User: The target is a putative acyl carrier protein from Gammaproteobacteria.

Target sequence: MSDKSQLVELQKQVAEMLNKDAIDADTPLGELGVDSLNVVEVILICEQIYTDVSDPEALIFDEFTTLRDMDAQLLEASDNFA

Starting nanobody, numbered sequentially along the chain: QVQLVESGGGLVQPGGSLRLSCVASGFSISIYAMNWFRQAPGKEREFVAGVTGVAGTTYYADSVKGRFTVSRDDAKNTVYLQMNSLKPEDTGVYYCKRASYYGSEGLWGQGTQVTVSS

Here is the predicted structure of the unmutated complex.
């Protein structure tokens, strides 16, 4: 199992959503341009990439959260990382 | 039960220093952004400083840059705010907040009073 590939894919798809060539995993979402208008798209991306998460409502994130934080939260919530 | 508890506030003269602590219980702070806000009487809460979860990157409001330092100790599940060169306009109740889902009320501490007065 490769945690690197899920975060890399999250970065890629969020960058595409924001019309950017690349984004850093450690930059707060608000600085990247994620806001209340487009946050649902980020959630949908997370659901597509982290298919082993049984309760995506456990995600806790806002404009101060990074993609690396979200990856860590999703991995902690995944049943496959026992 | 998840909880944040601030401490370290007090009365200090202009130019003085204080160190605030925020102890979390019921969850690990290591994967969440943790922020400090403050509220002066009759005003809205305003962002002061924050630190991201895994990477630990720090961010500051312009009004406190160079004077305040936010840090975290994941082993103690605690976030700190070192406040130097304090000014009367820094007076207010300081709150610790965990990152919250957009539009959510979020998890806040009870606050600790900081008063900067001669």
């Amino acid at each position: 199992m490769s945690d690197k590939s899920q975060l890399v894919e999250l970065q890629k798809q969020v960058a595409e959503m924001l019309n950017k060539d690349a984004i850093d995993a450690d930059t707060p979402l608000g600085e990247l341009g994620v806001d209340s208008l487009n946050v649902v798209e980020v959630i949908l991306i997370c659901e597509q990439i982290y298919t082993d998460v049984s309760d995506p409502e456990a995600l806790i994130f806002d404009e101060f959260t990074t993609l690396r934080d979200m990856d860590a939260q999703l991995l902690e919530a995944s049943d496959n990382f026992a | 039960q998840v909880q944040l508890v601030e401490s370290g506030g007090g009365l200090v003269q202009p130019g003085g220093s204080l160190r605030l602590s925020c102890v979390a219980s019921g969850f690990s702070i290591s994967i969440y952004a943790m922020n400090w806000f403050r509220q002066a009487p009759g005003k809205e809460r305003e962002f002061v400083a924050g630190v991201t979860g895994v990477a630990g990157t720090t961010y500051y409001a312009d009004s406190v840059k160079g004077r305040f330092t936010v840090s975290r100790d994941d082993a103690k599940n605690t976030v700190y705010l070192q406040m130097n060169s304090l000014k009367p306009e820094d007076t207010g109740v300081y709150y610790c907040k965990r990152a919250s889902y957009y539009g959510s009320e979020g998890l806040w501490g009870q606050g600790t009073q900081v008063t900067v007065s001669s």

Expert: All structures here are predicted, and the binding outcomes are computed from them rather than measured.

User: What's the likely effect of T52V+Y102V on the binder?

Expert: Likely a large loss in binding. In the starting binder, T52 in CDR2 rests against target T66, while Y102 in CDR3 touches target V34, D35, V39 and F61 through E63, hydrogen bonding to the backbone of V34 and E63. The candidate has no reliable predicted placement. Valine cannot make those side-chain bonds, but neither change can be blamed alone.

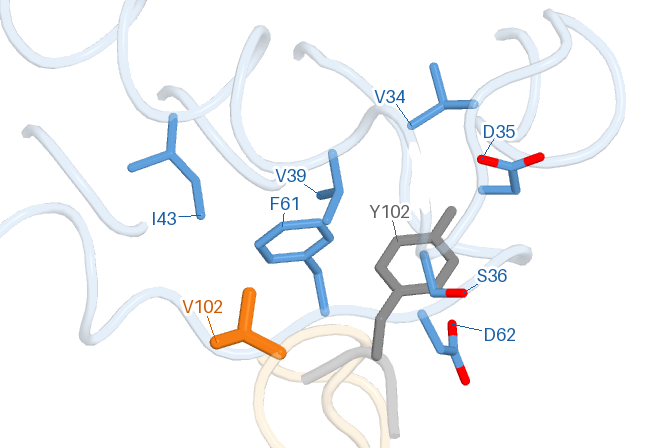
Binder Y102V near target V34, D35, V39 and F61, with the old side chain gray, the new one orange and target residues blue. These views use one predicted model apiece and draw its polar contacts as dashes; some don't hold up in repeat predictions, and the text doesn't count them.

User: Does Y101E compromise recognition of the target?

Expert: Yes, predicted recognition suffers. Binder Y101 in CDR3 lies against target I43 and F61, whereas glutamate finds no stable partner, probably because its charge suits this greasy patch poorly. Binder S100 also loses a hydrogen bond to target D62, and binder Y102 leaves target V34 and D35.

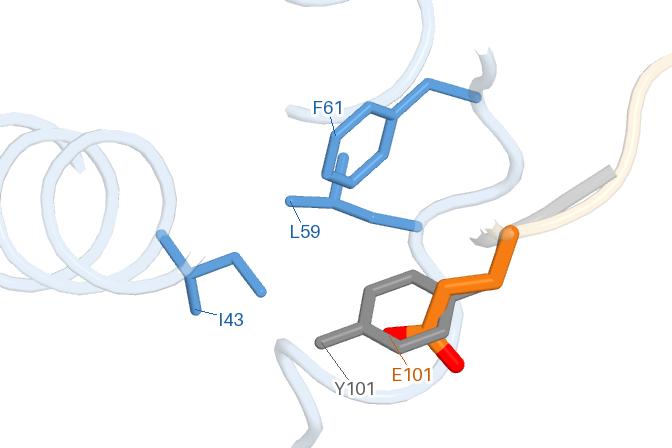
Binder Y101E with target I43, L59 and F61.

User: In which direction does Y101P push binding?

Expert: Upward in the predictions, making this the running best. Proline touches target A58 and I60 instead of I43 and F61. Binder K97 gains a salt bridge to target D62, and binder A99 settles against target I60 and F61, although binder I31 and S100 lose backbone hydrogen bonds. Proline's rigid ring may favor a different CDR3 shape.

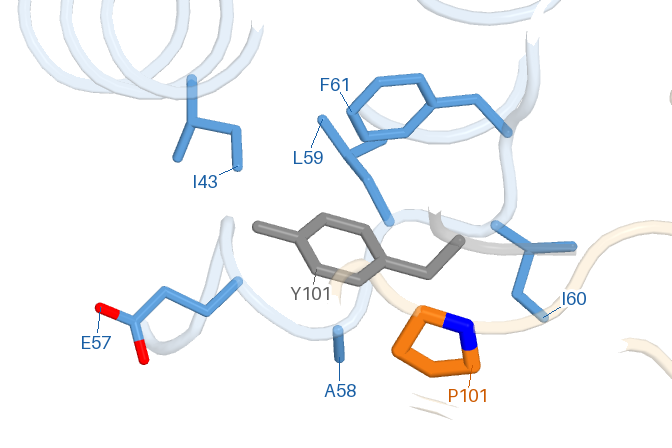
Binder Y101P with target I43, A58, I60 and F61.

User: What's the likely effect of T52K?

Expert: Likely a large loss in binding against the running best. Threonine sits against target T66, and with lysine the binder has no dependable placement. A long, charged side chain may not fit this part of CDR2.

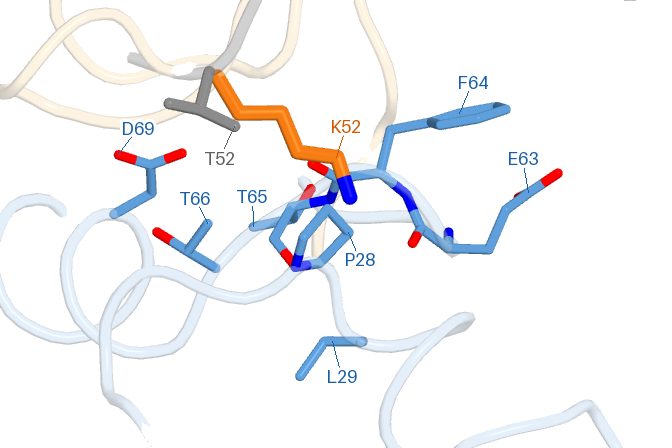
Binder T52K laid onto the earlier design's pose, near target F64, T65 and T66.

User: Does S100G compromise recognition?

Expert: No, predicted recognition improves, and S100G joins Y101P in the running best. Serine at this CDR3 position only grazes target L59, I60 and F61, while glycine forms a backbone-to-backbone hydrogen bond with F61, perhaps because it lets the chains approach more closely. Binder I31 regains its bond to target Q73, and binder P101 leaves target A58.

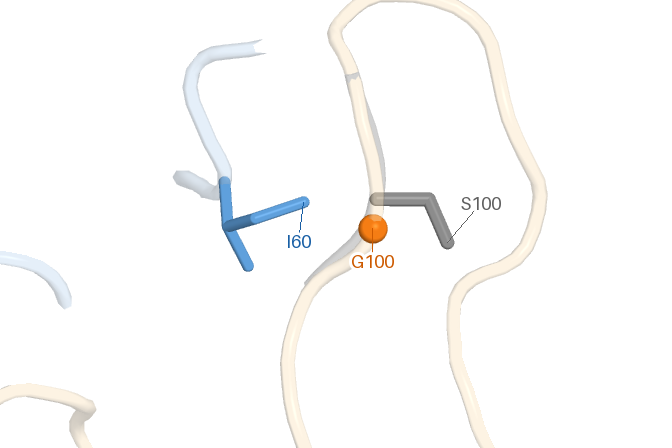
Binder S100G beside target I60.

User: In which direction does A33R push binding?

Expert: Steeply downward, as modelled. Binder A33 in CDR1 sits against target F64, and the arginine candidate cannot be placed with confidence. The space beside that aromatic ring is probably too tight for it.

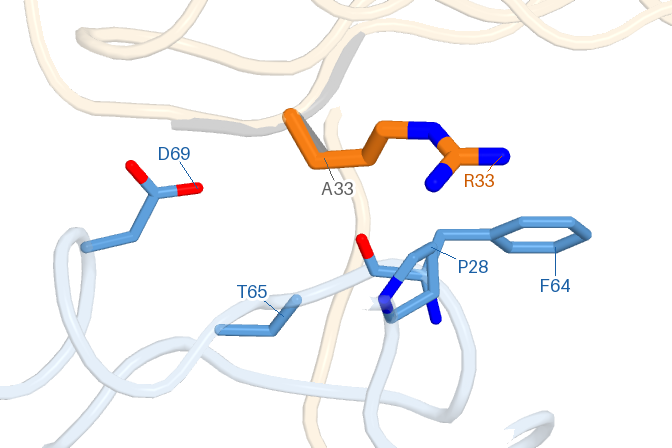
Binder A33R laid onto the earlier design's pose, near target F64, T65 and D69.

User: What's the likely effect of Y59R?

Expert: Likely no real change, so tyrosine stays. This CDR2 position trades contact with target F64 for contact with target P28 and a salt bridge to target E31. Binder I31 also loses its hydrogen bond to target Q73, so the gains and losses may cancel.

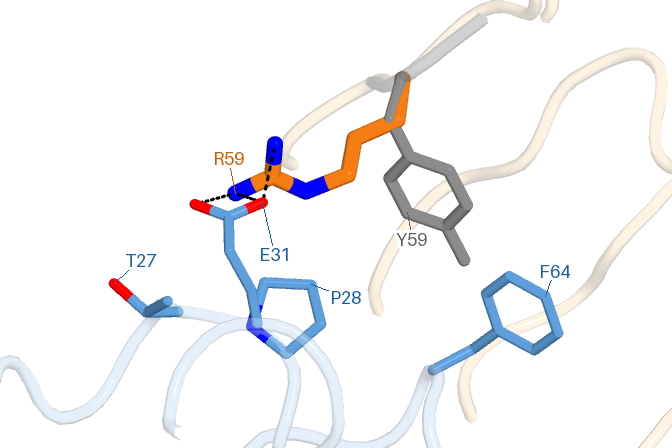
Binder Y59R with target P28, E31 and F64.

User: Does A33Y compromise recognition?

Expert: Yes, predicted recognition is badly compromised. Alanine's methyl group meets target F64, but with tyrosine no convincing complex emerges. Although aromatic rings can stack, this result and A33R together suggest that bulk is the problem here.

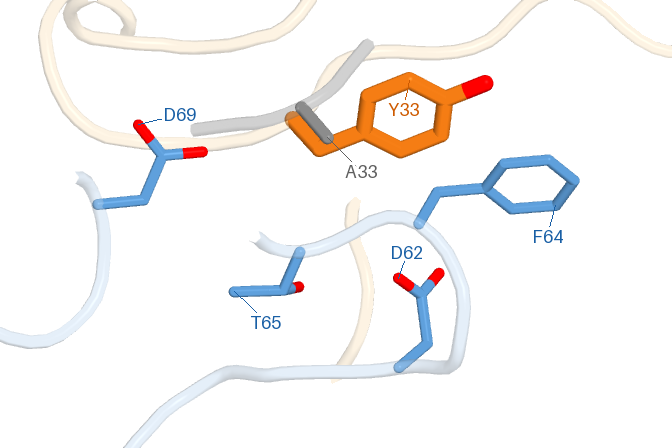
Binder A33Y with target D62, F64, T65 and D69.

User: In which direction does G53I push binding?

Expert: Far downward in the predictions. The backbone of binder G53 in CDR2 hydrogen bonds to target D69, and isoleucine leaves the binder's placement uncertain. A branched side chain may block that close approach or disfavor a bend that glycine allows.

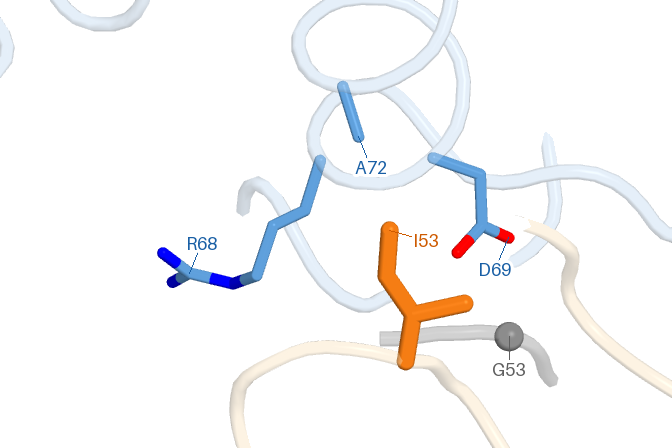
Binder G53I with target R68, D69 and A72.

User: What's the likely effect of Y102L?

Expert: Likely little difference in binding, and the running best keeps tyrosine. Binder Y102 now touches target V39, I43 and F61, while leucine retains only V39. The aromatic ring seems dispensable in this version of CDR3, at least when another sizeable hydrophobic group replaces it.

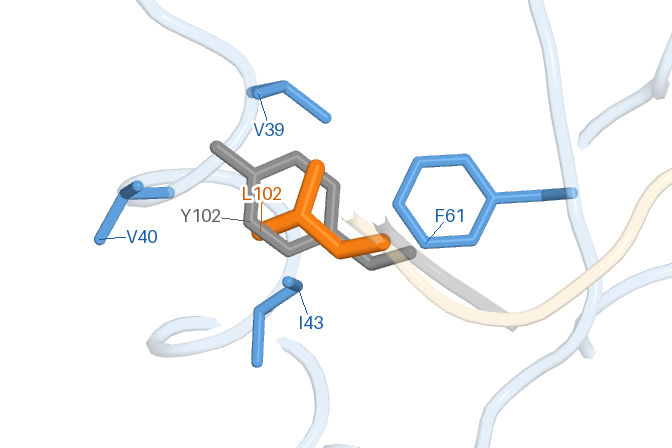
Binder Y102L with target V39, I43 and F61.

User: Does R98L compromise recognition?

Expert: Yes, severely, according to the predictions. Both side chains at this CDR3 position touch target I60. Binder P101 loses its own contact with that residue, and binder Y59 gains one with target P28. These small shifts do not explain so large a drop.

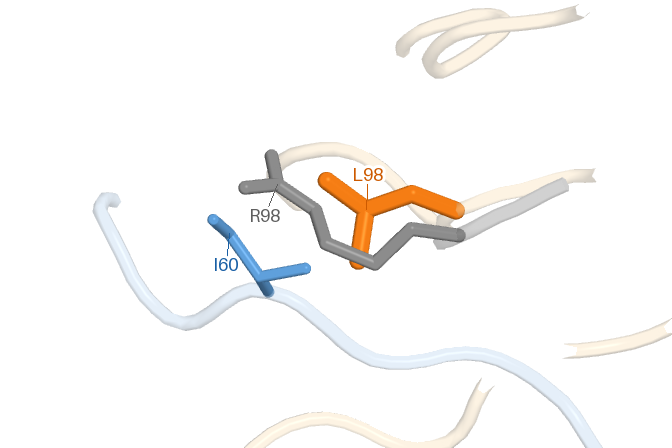
Binder R98L beside target I60.

User: In which direction does A33W+P101F push binding?

Expert: Sharply downward, as computed. In the running best, binder A33 meets target F64 and binder P101 meets target I60; the candidate has no trustworthy bound arrangement. Tryptophan fits the pattern of excess bulk at binder position 33, but its effect cannot be separated from that of P101F.

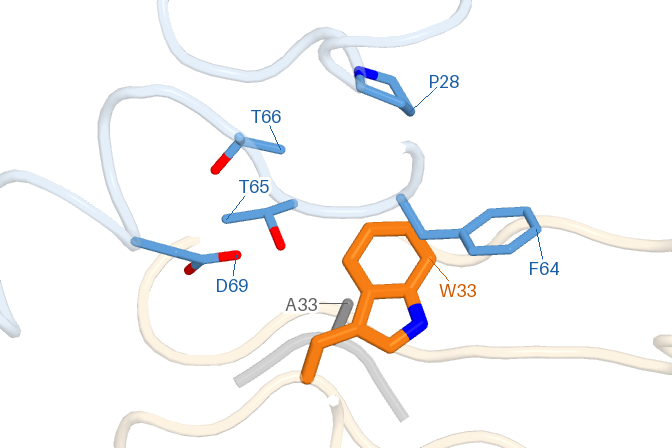
Binder A33W with target P28, F64, T65 and D69.

User: What's the likely effect of Y59I+G100I?

Expert: Likely a major loss in binding. Binder position 59 shifts from target F64 to P28. Binder I100 only brushes target L59, I60 and F61, without glycine's backbone bond, and binder Y102 loses target F61. Crowding in CDR3 is plausible, though either change could contribute.

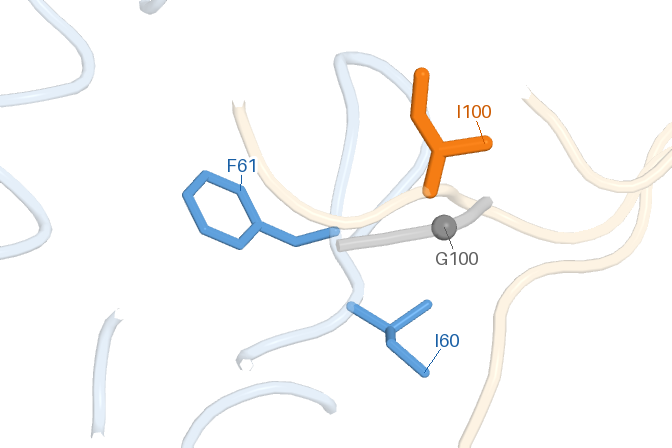
Binder G100I with target I60 and F61.

User: Does I31N+A99K compromise recognition?

Expert: Yes, recognition is expected to fall greatly. Binder I31 in CDR1 lies against target A72 and Q73, and binder A99 in CDR3 nestles against target I60, F61 and D62. With both changed, no reliable complex is predicted. Lysine may be too long or asparagine too polar, and this pair cannot tell us which.

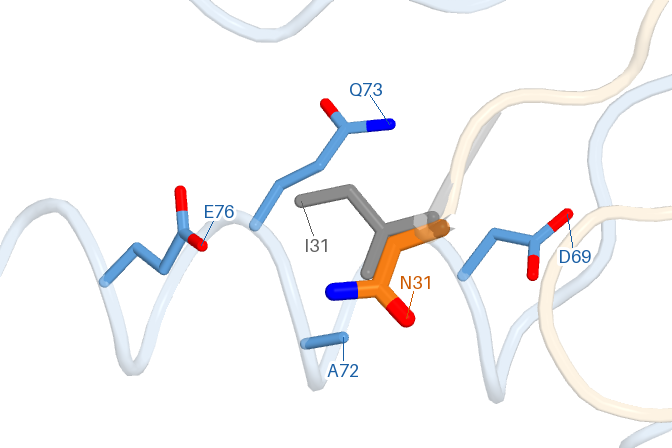
Binder I31N laid onto the earlier design's pose, near target A72, Q73 and E76.

User: In which direction does K97A push binding?

Expert: Nowhere; predicted binding stays about level, and lysine remains. Alanine at the base of CDR3 gives up the salt bridge to target D62. Binder G100 also loses its bond to target F61, while binder P101 picks up target E57. The salt bridge apparently adds little, perhaps because water competes for both charges.

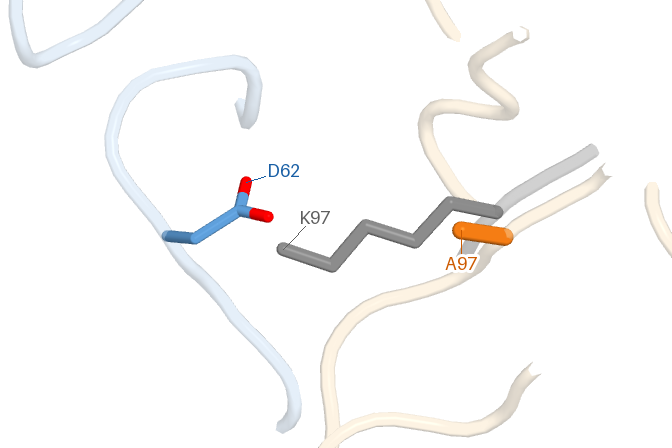
Binder K97A beside target D62.

User: What's the likely effect of Y32H+A33S?

Expert: Likely a gain in binding, and both CDR1 changes enter the running best. Histidine keeps tyrosine's contacts with target I60 and Q73. Serine still touches target F64 and adds a hydrogen bond to its backbone. Binder I31 loses its bond to target Q73, and binder P101 leaves target I60. A hydroxyl with little added bulk may help, but neither change earns the credit alone.

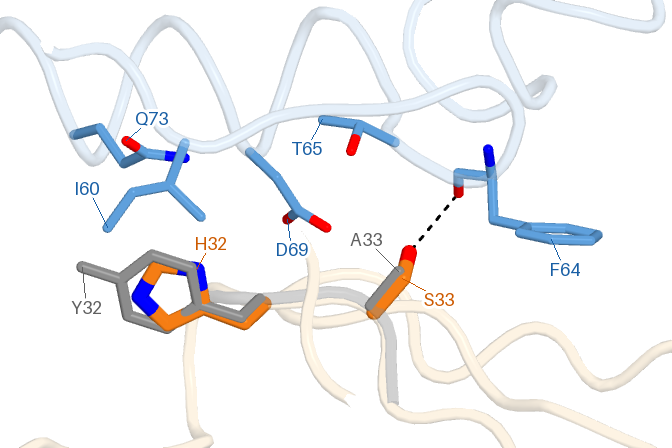
Binder Y32H+A33S with target I60, F64 and Q73.

User: Does N35F compromise recognition?

Expert: Yes, modelled recognition falls far below that of the running best. Binder N35 in CDR1 borders target F64, and the phenylalanine candidate finds no clear placement. As at binder position 33, there is probably no room for a large ring.

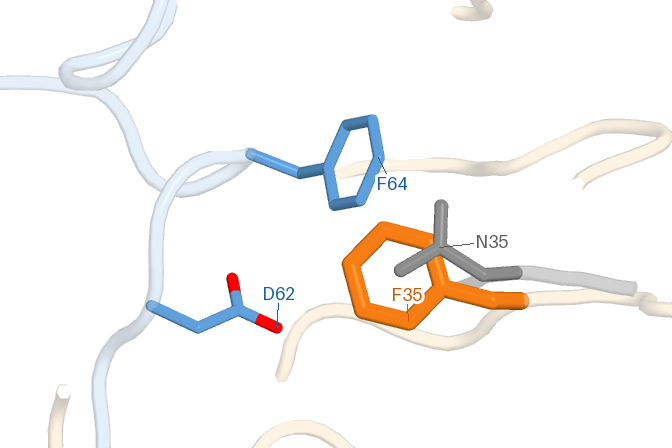
Binder N35F with target D62 and F64.

User: In which direction does S33R push binding?

Expert: Strongly downward, by prediction. Serine touches target F64 and bonds to its backbone, whereas arginine again leaves the complex uncertain. This echoes A33R and supports a size limit at this position.

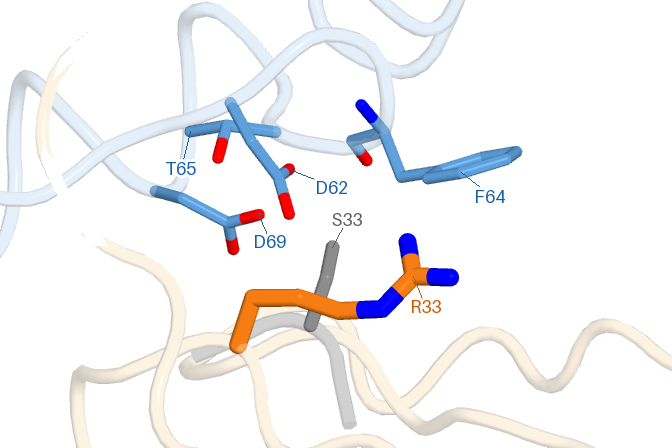
Binder S33R with target D62, F64, T65 and D69.

User: What's the likely effect of I31K?

Expert: Likely no real change, so isoleucine stays. Lysine keeps the contacts with target A72 and Q73, adding a backbone hydrogen bond to Q73 and a salt bridge to target E76. Binder H32 also gains a hydrogen bond to target Q73. The cost of shedding water may offset these polar additions.

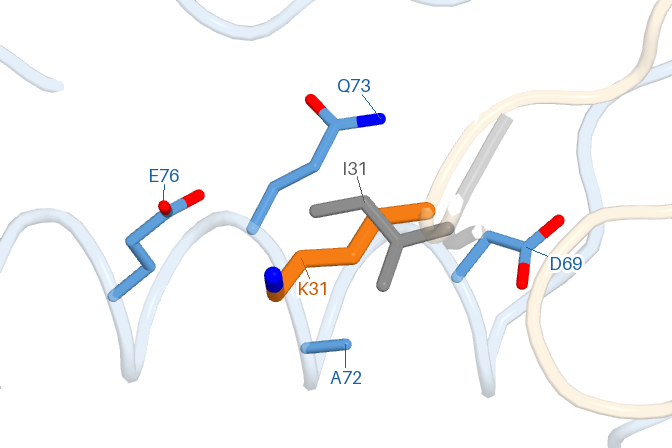
Binder I31K with target A72, Q73 and E76.

User: Which design is best overall?

Expert: The one carrying Y32H+A33S+S100G+Y101P. It is predicted to bind far better than the start, with a confidently modelled interface.

Its sequence: QVQLVESGGGLVQPGGSLRLSCVASGFSISIHSMNWFRQAPGKEREFVAGVTGVAGTTYYADSVKGRFTVSRDDAKNTVYLQMNSLKPEDTGVYYCKRAGPYGSEGLWGQGTQVTVSS

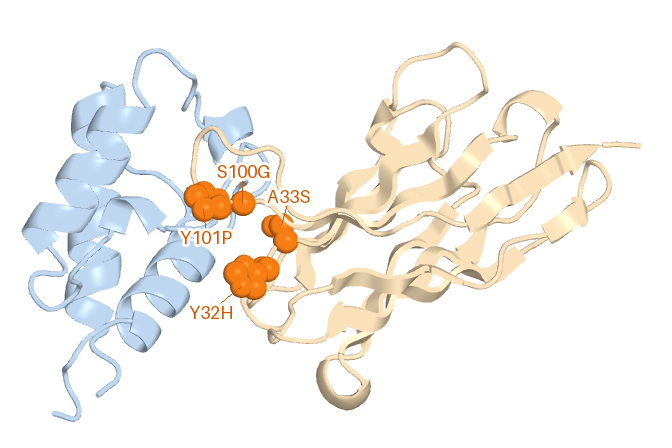
The whole final complex, with the target pale blue, the binder pale orange and side chains that differ from the start as orange spheres.

User: What does this target want from a binder?

Expert: The predictions favor a close fit around the target loop from I60 to F64. Binder S33, N35, F47 and Y59 surround target F64, with a small residue preferred at 33 and a compact one at 35. In CDR3, they favor arginine at 98 against target I60, alanine at 99, glycine at 100 beside the target F61 backbone, and proline at 101. Either tyrosine or leucine at binder 102 serves against target V39.

Along the neighboring target helix, the backbones of binder G53 and V54 bond to target D69, with binder T52 close by on target T66. Binder H32 and either isoleucine or lysine at 31 meet target Q73.

The predictions argue against bulk at binder positions 33, 35 and 53, lysine at 52, leucine at 98 and glutamate at 101. Candidates that simply add or remove a salt bridge at 31, 59 or 97 stay about level, so shape and backbone fit appear to matter more than extra charge pairs.